Side-chain edits in a minibinder against a phosphoesterase

The target is a phosphoesterase with this sequence: MKIGIISDTHDHMDNIRKALAVFKKHNVKKIIHAGDFVSPFTWRVFKEFEGEIYGVFGNNDGDRVLLKKMYGERIQPQIREFEIESKKFALMHEPQMLEALTLSGKFDIIVYGHMHEIDIRKLNNTLIINPGEACGWLYGKATAVILDLESLKPEVVSL

The starting binder has this sequence: LKKTLTDEQDKQLYKLLEEHSRLMYHKGLVTLSKISVFVAEKLGLPVSTVSAFVDYLLDKDSQ

Predicted complex (target, then binder):
């Protein structure tokens, strides 16, 4: 099973559409959004995704009530824990707890955002992923990630 | 809820929404209230007209 990982979309609707098209090409049915969507209008694009969305609020997400209204249970406060295909995930936006959660040994995969930089590391038995910025505005490189849950092999996708 | 903007202004709203979010990333919370003020200024419209259209669109998208 392949999943999509995206973060820091910041209302860049065209790059969200590009990401969803790439995810569809890879038969992705589950996506993780590590925060900073930002506006509730992003739901207009994301609602066309045929699958599950696991999201958290980021530090720029100012309309949390409206985002929750549009996204429903798909978006939650950080830190969010869940399982996909027997893999244990921790999802956050801001990485303040990243080191502590990695050292806990509880999670197979930890996903975070906020920094707008790609970060793919394996520390002990935990895979750490920041998919970079989908908007591409801070560092000029718009990215998302496709993760194969059987091999735990990530692929960085340019948007 | 009423459609208070023309189709051309609707297209401009999305461009201005993106521009506002581009300018404000790293500068704290981004809200539709702030976006509405920015859009109203750029389009030369009352803030209330833009805010009403924002509410109209969100109501349609929630269905």
């Amino acid at each position: 099973m392949k999943i999509g990982i995206i973060s820091d979309t910041h209302d860049h609707m065209d790059n969200i559409r590009k990401a969803l098209a790439v995810f569809k090409k890879h038969n992705v049915k589950k996506i993780i959004h590590a925060g900073d969507f930002v506006s509730p209008f992003t739901w207009r694009v994301f609602k066309e995704f045929e699958g599950e969305i696991y999201g958290v609020f980021g530090n720029n997400d100012g309309d949390r009530v409206l985002l929750k209204k549009m996204y429903g249970e798909r978006i939650q406060p950080q830190i969010r824990e869940f399982e996909i295909e027997s893999k244990k995930f921790a999802l956050m936006h801001e990485p303040q707890m990243l080191e502590a959660l990695t050292l806990s040994g509880k999670f197979d995969i930890i996903v975070y955002g906020h920094m707008h930089e790609i970060d793919i590391r394996k520390l002990n038995n935990t895979l750490i992923i920041n998919p970079g910025e989908a908007c591409g505005w801070l560092y000029g490189k718009a990215t998302a990630v496709i993760l194969d849950l059987e091999s735990l092999k990530p692929e960085v996708v340019s948007l | 809820l009423k459609k208070t903007l023309t189709d051309e202004q609707d297209k401009q709203l999305y461009k201005l929404l993106e521009e506002h979010s581009r300018l404000m990333y790293h500068k704290g919370l981004v809200t539709l209230s702030k976006i509405s003020v920015f859009v109203a200024e750029k389009l030369g419209l009352p803030v209330s007209t833009v805010s009403a259209f924002v509410d109209y669109l969100l109501d349609k998208d929630s269905q």

All structures and outcomes described here come from computation, and none was measured in an experiment.

1. Binder loop residue K27 only grazes target N60, so what does K27->N do? Predicted binding is about the same, and the starting design remains the running best. N27 has no lasting target contact, and binder Y25 loses target H10. The lysine probably contributes little.

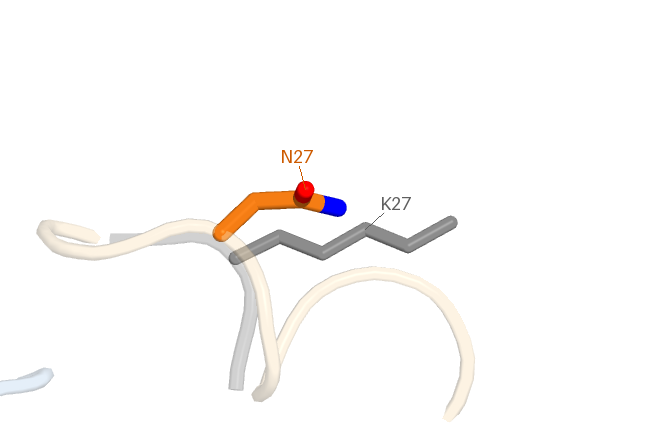
K27->N is shown with no target residue near enough to draw, in the close-up colours of gray for old side chains, orange for new and blue for the target. Here and below, any dashes link polar atoms that lie close in one sampled model; the discussion ignores those that don't recur across predictions.

2. Binder E18 rests against target W137, and binder Y25 against target H10, H116, W137 and L138. How does E18->S + Y25->H fare? The pair is computed to be neutral and is not kept. S18 hydrogen-bonds to the backbone of target D11, while H25 retains only H10 and L138. A gain may offset a loss.

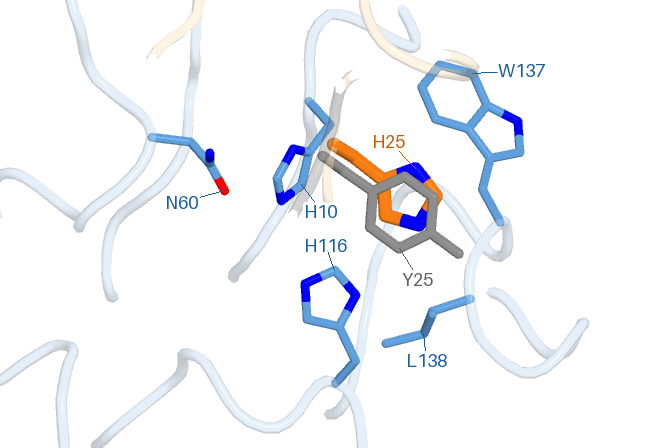
Y25->H is shown with target H10, H116, W137 and L138.

3. Binder Y14 touches and hydrogen-bonds to target R44, and the backbone of binder G28 bonds to target N60. What follows from Y14->F + G28->A? This variant is predicted to bind more weakly and cannot be placed reliably on the target. Either the missing hydroxyl or the loss of glycine's flexibility could be responsible.

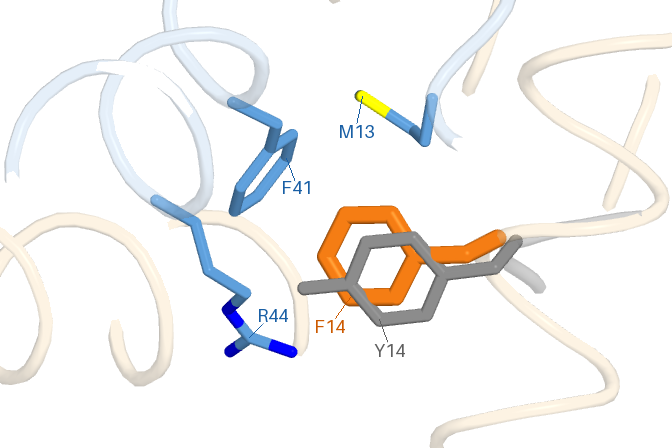
Y14->F is shown with target M13, F41 and R44.

4. What if Y25->I replaces the binder's loop tyrosine, which lies against target H10, H116, W137 and L138? The design is predicted to bind far more tightly and becomes the running best. I25 touches the same residues, so the contacts alone do not explain the gain. A compact, branched hydrocarbon may fit among these rings better than another ring does.

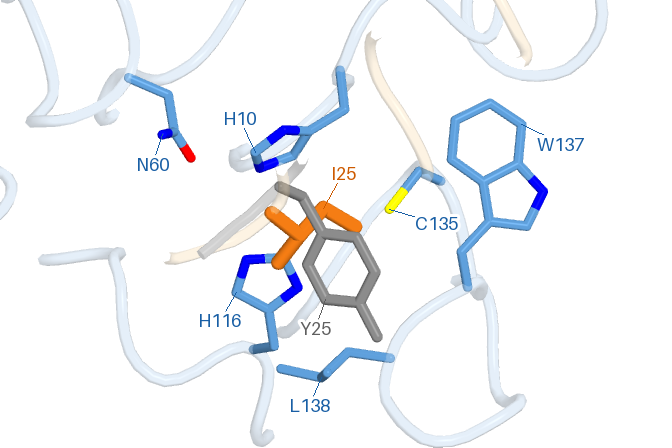
Y25->I is shown among target H10, H116, W137 and L138.

5. Binder H26 hydrogen-bonds to the backbone of target H114, and binder T31 meets target G62 and D63. What comes of H26->Y + T31->K? It is computed to be strongly unfavorable, and the model gives no dependable complex. Tyrosine may be too long to preserve histidine's bond, or lysine may disturb the loop; the effects cannot be separated.

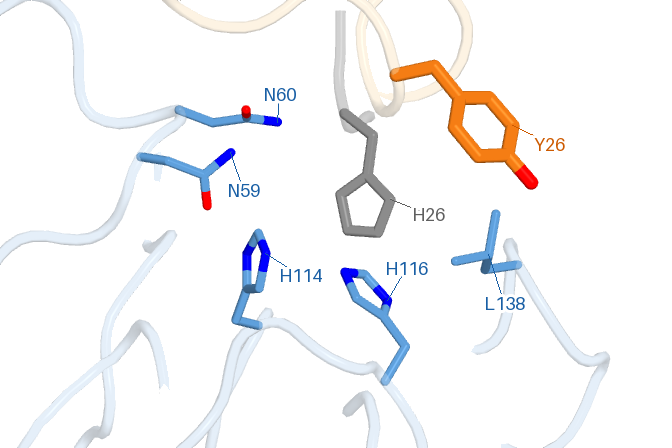
H26->Y is shown near target N60, H114, H116 and L138.

6. In the binder's second helix, I35 just brushes target S39. Does I35->L matter? The edit is computed to be favorable and joins the running best. L35 has no persistent target contact, but binder S21 now reaches target H10 and binder V30 lies against target N60, while binder Y14 loses target F41. The benefit is probably indirect, through how the binder's helices settle.

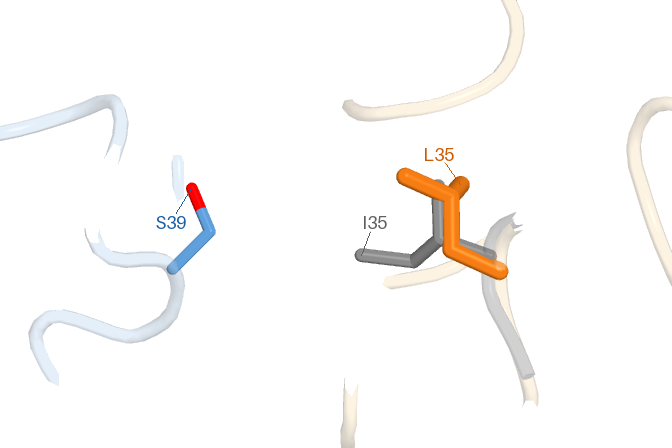
I35->L is shown beside target S39.

7. R22, in the binder's first helix, leans on target W137. How does R22->Y compare? The variant is predicted to bind far more weakly. Y22 still meets W137 and binder L58 gains target P40, but binder S21 and I25 lose target H10 and L138, respectively. A rigid ring may displace neighbors that flexible arginine accommodates.

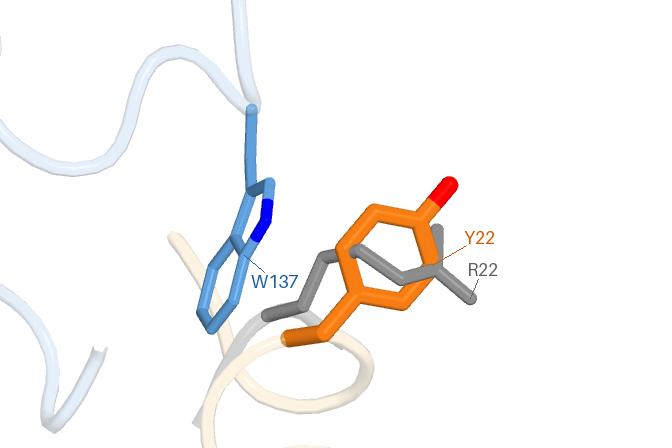
R22->Y is shown beside target W137.

8. Binder E18 and R22 both touch target W137, so what is the effect of E18->F + R22->P? The combination is computed to be highly unfavorable. F18 meets target D11, S39 and F41, and P22 keeps W137. Among other shifts, binder D10 forms a salt bridge with target R44, while binder L17 loses target D11 and F41. Proline plausibly distorts the helix, though the bulky phenylalanine may share the blame.

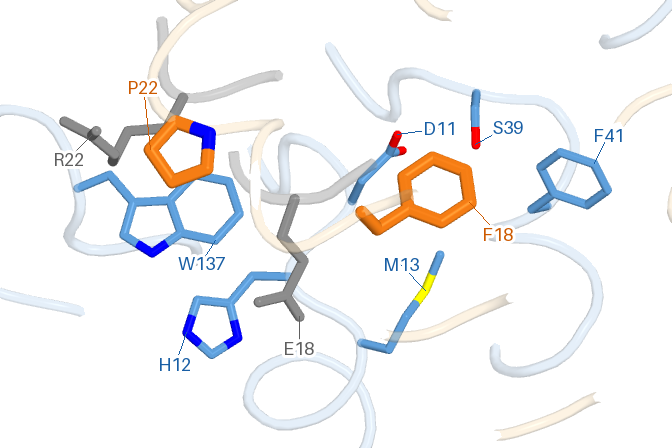
E18->F + R22->P is shown with target D11, S39, F41 and W137.

9. Binder L17, in the same helix, sits against target D11 and F41. What does L17->P bring? The design is predicted to bind much more weakly. P17 keeps only F41, and binder E18 picks up target D11 and H12. Proline lacks both leucine's reach and the backbone hydrogen that a helix uses, and either deficit could matter.

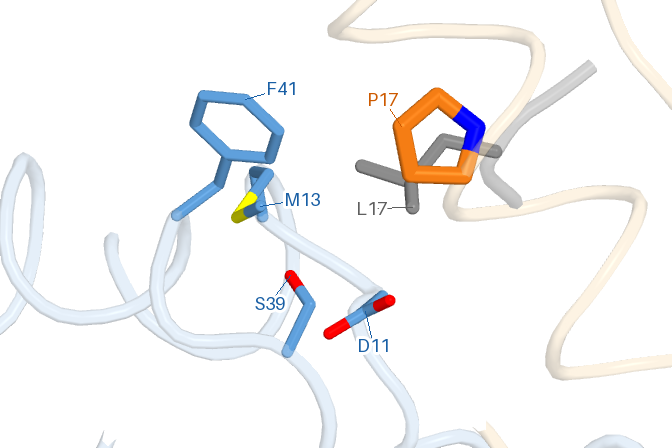
L17->P is shown with target D11, M13, S39 and F41.

10. Binder S21 touches target H10 and D11 and hydrogen-bonds to the latter. What happens with S21->H? This edit is computed to be strongly unfavorable. H21 keeps those interactions and adds target V38 and W137, but binder L17 loses target F41 and binder I25 loses target H10. Despite some new contacts elsewhere, the larger side chain probably wedges its neighbors away.

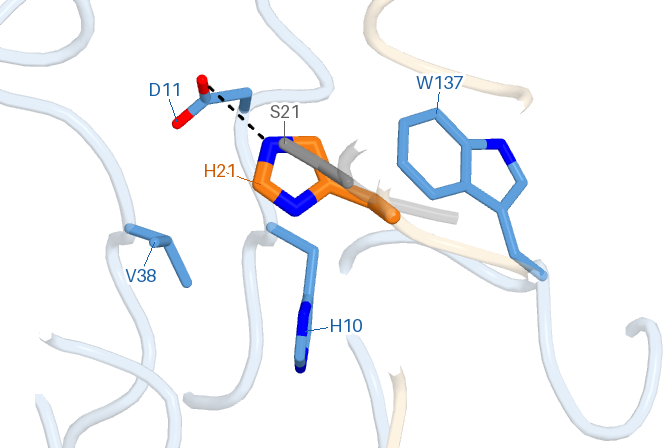
S21->H is shown among target H10, D11, V38 and W137.

11. L32, in the binder's second helix, covers target P40 and F41, and its backbone bonds to target D63. How does L32->K fare? The binder is predicted to bind more weakly. K32 keeps the backbone bond but trades P40 and F41 for target D63 and L66. The charged side chain seems to turn toward the aspartate, abandoning a nonpolar patch that suits leucine.

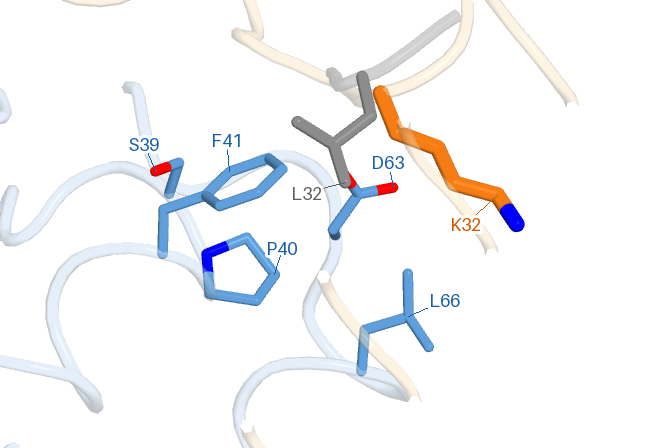
L32->K is shown with target P40, F41, D63 and L66.

12. With binder S21 against target H10 and D11, and binder T31 against target G62 and D63, what does S21->Q + T31->Y do? It is computed to be very unfavorable, and no trustworthy binding arrangement emerges. Crowding at position 21 would agree with step 10, but the tyrosine could also contribute.

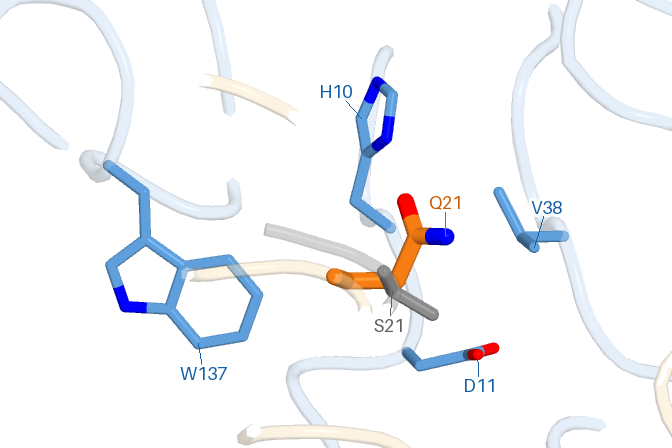
S21->Q is shown among target H10, D11, V38 and W137.

13. Binder V30 touches target V38 and N60 and pairs its backbone with those of target N60 and G62, while binder T31 meets target G62 and D63. What about V30->S + T31->K? The result is predicted to bind far more weakly. S30 retains only the backbone pairing, and K31 only G62. Binder H26 and G28 also lose their hydrogen bonds to the target. The original side chains may brace the loop, although neither edit is tested alone.

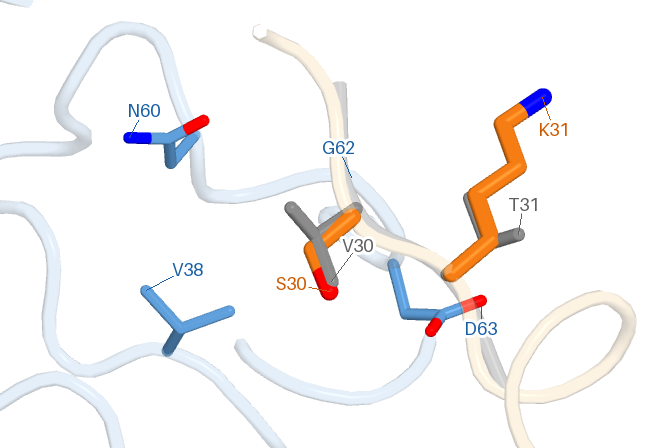
V30->S + T31->K is shown with target V38, N60, G62 and D63.

14. Binder K27 still only skims target N60. What does K27->T change? The edit is computed to be unfavorable. T27 makes a backbone hydrogen bond to N60, but binder H26 exchanges its bond to target H114 for contact with target L138, and binder S21 loses target H10. Since asparagine is tolerated in step 1, threonine's branching near the backbone may be what shifts the loop.

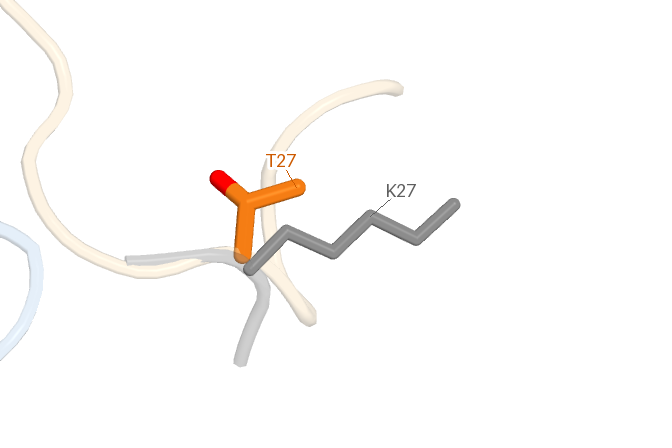
K27->T is shown with no target residue close enough to draw.

15. The backbone of binder M24 bonds to target N60, and L57, in the binder's third helix, touches target F41. Where does M24->N + L57->A lead? The design is predicted to bind more tightly and becomes the running best. Both new residues preserve those contacts, and binder Y14 regains target F41. Smaller side chains may let the helices settle closer, but neither edit can be credited alone.

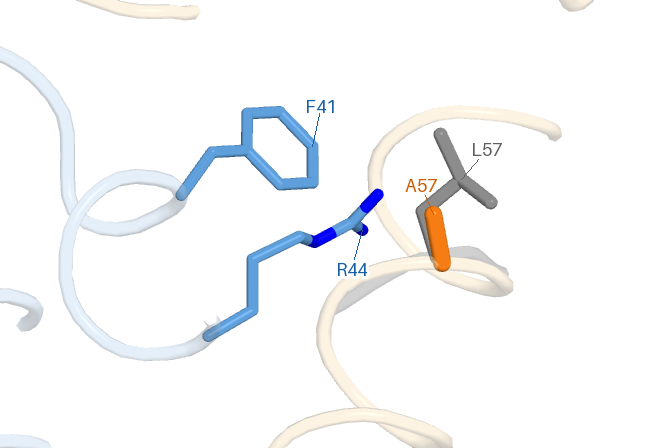
L57->A is shown with target F41 and R44.

16. L13, in the binder's first helix, has no consistent target contact. What does L13->F do? Predicted binding is essentially unchanged, so the running best stands. F13 reaches target F41, but among other shifts binder H26 loses its bond to target H114 and binder T31 loses target D63. Gains and losses appear to cancel.

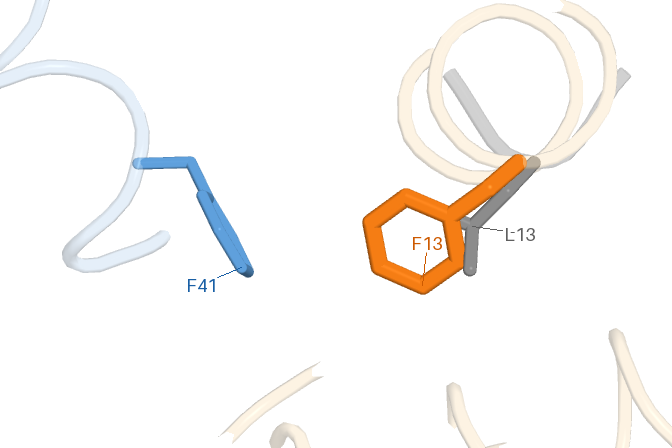
L13->F is shown beside target F41.

The best design overall carries M24->N + Y25->I + I35->L + L57->A and is predicted to bind far more tightly than the start. Its sequence is: LKKTLTDEQDKQLYKLLEEHSRLNIHKGLVTLSKLSVFVAEKLGLPVSTVSAFVDYALDKDSQ

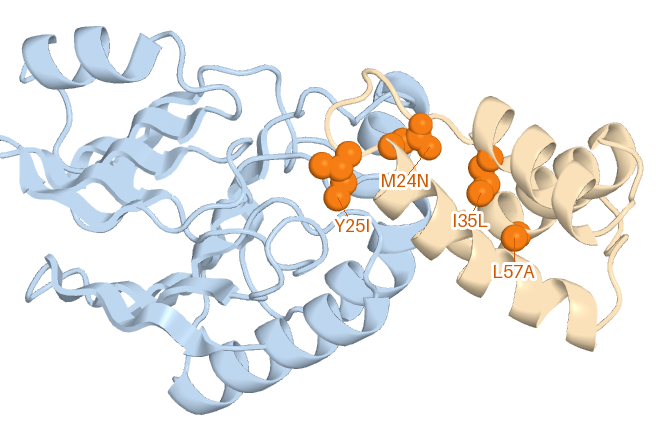
The final complex is shown with the target pale blue, the binder pale orange and the side chains that differ from the start as orange spheres.

The predictions favor a binder whose first helix offers Y14 to target F41 and R44, L17 to target D11 and F41, a small hydrogen-bonding S21 to target D11, and a flexible R22 to target W137. At binder position 25 they favor aliphatic isoleucine against target H10, H116, W137 and L138, the edit with the largest computed gain.

In the preferred binder loop, H26 bonds to target H114, and the backbone bonds to target N60 and G62, with G28, V30 and T31 retained. Nonpolar binder L32 covers target P40 and F41, joined at F41 by binder V54, A57 and L58, while binder D61 forms a salt bridge with target R44. Leucine is favored at binder position 35, and N24 and A57 are favored as a pair.

On the binder, the predictions argue against proline in the first helix, bulk at 21, tyrosine at 22, threonine at 27 and lysine at 32. Replacing T31 also looks risky, though it is only ever changed alongside another residue. Added contacts seem to help little when they dislodge existing ones.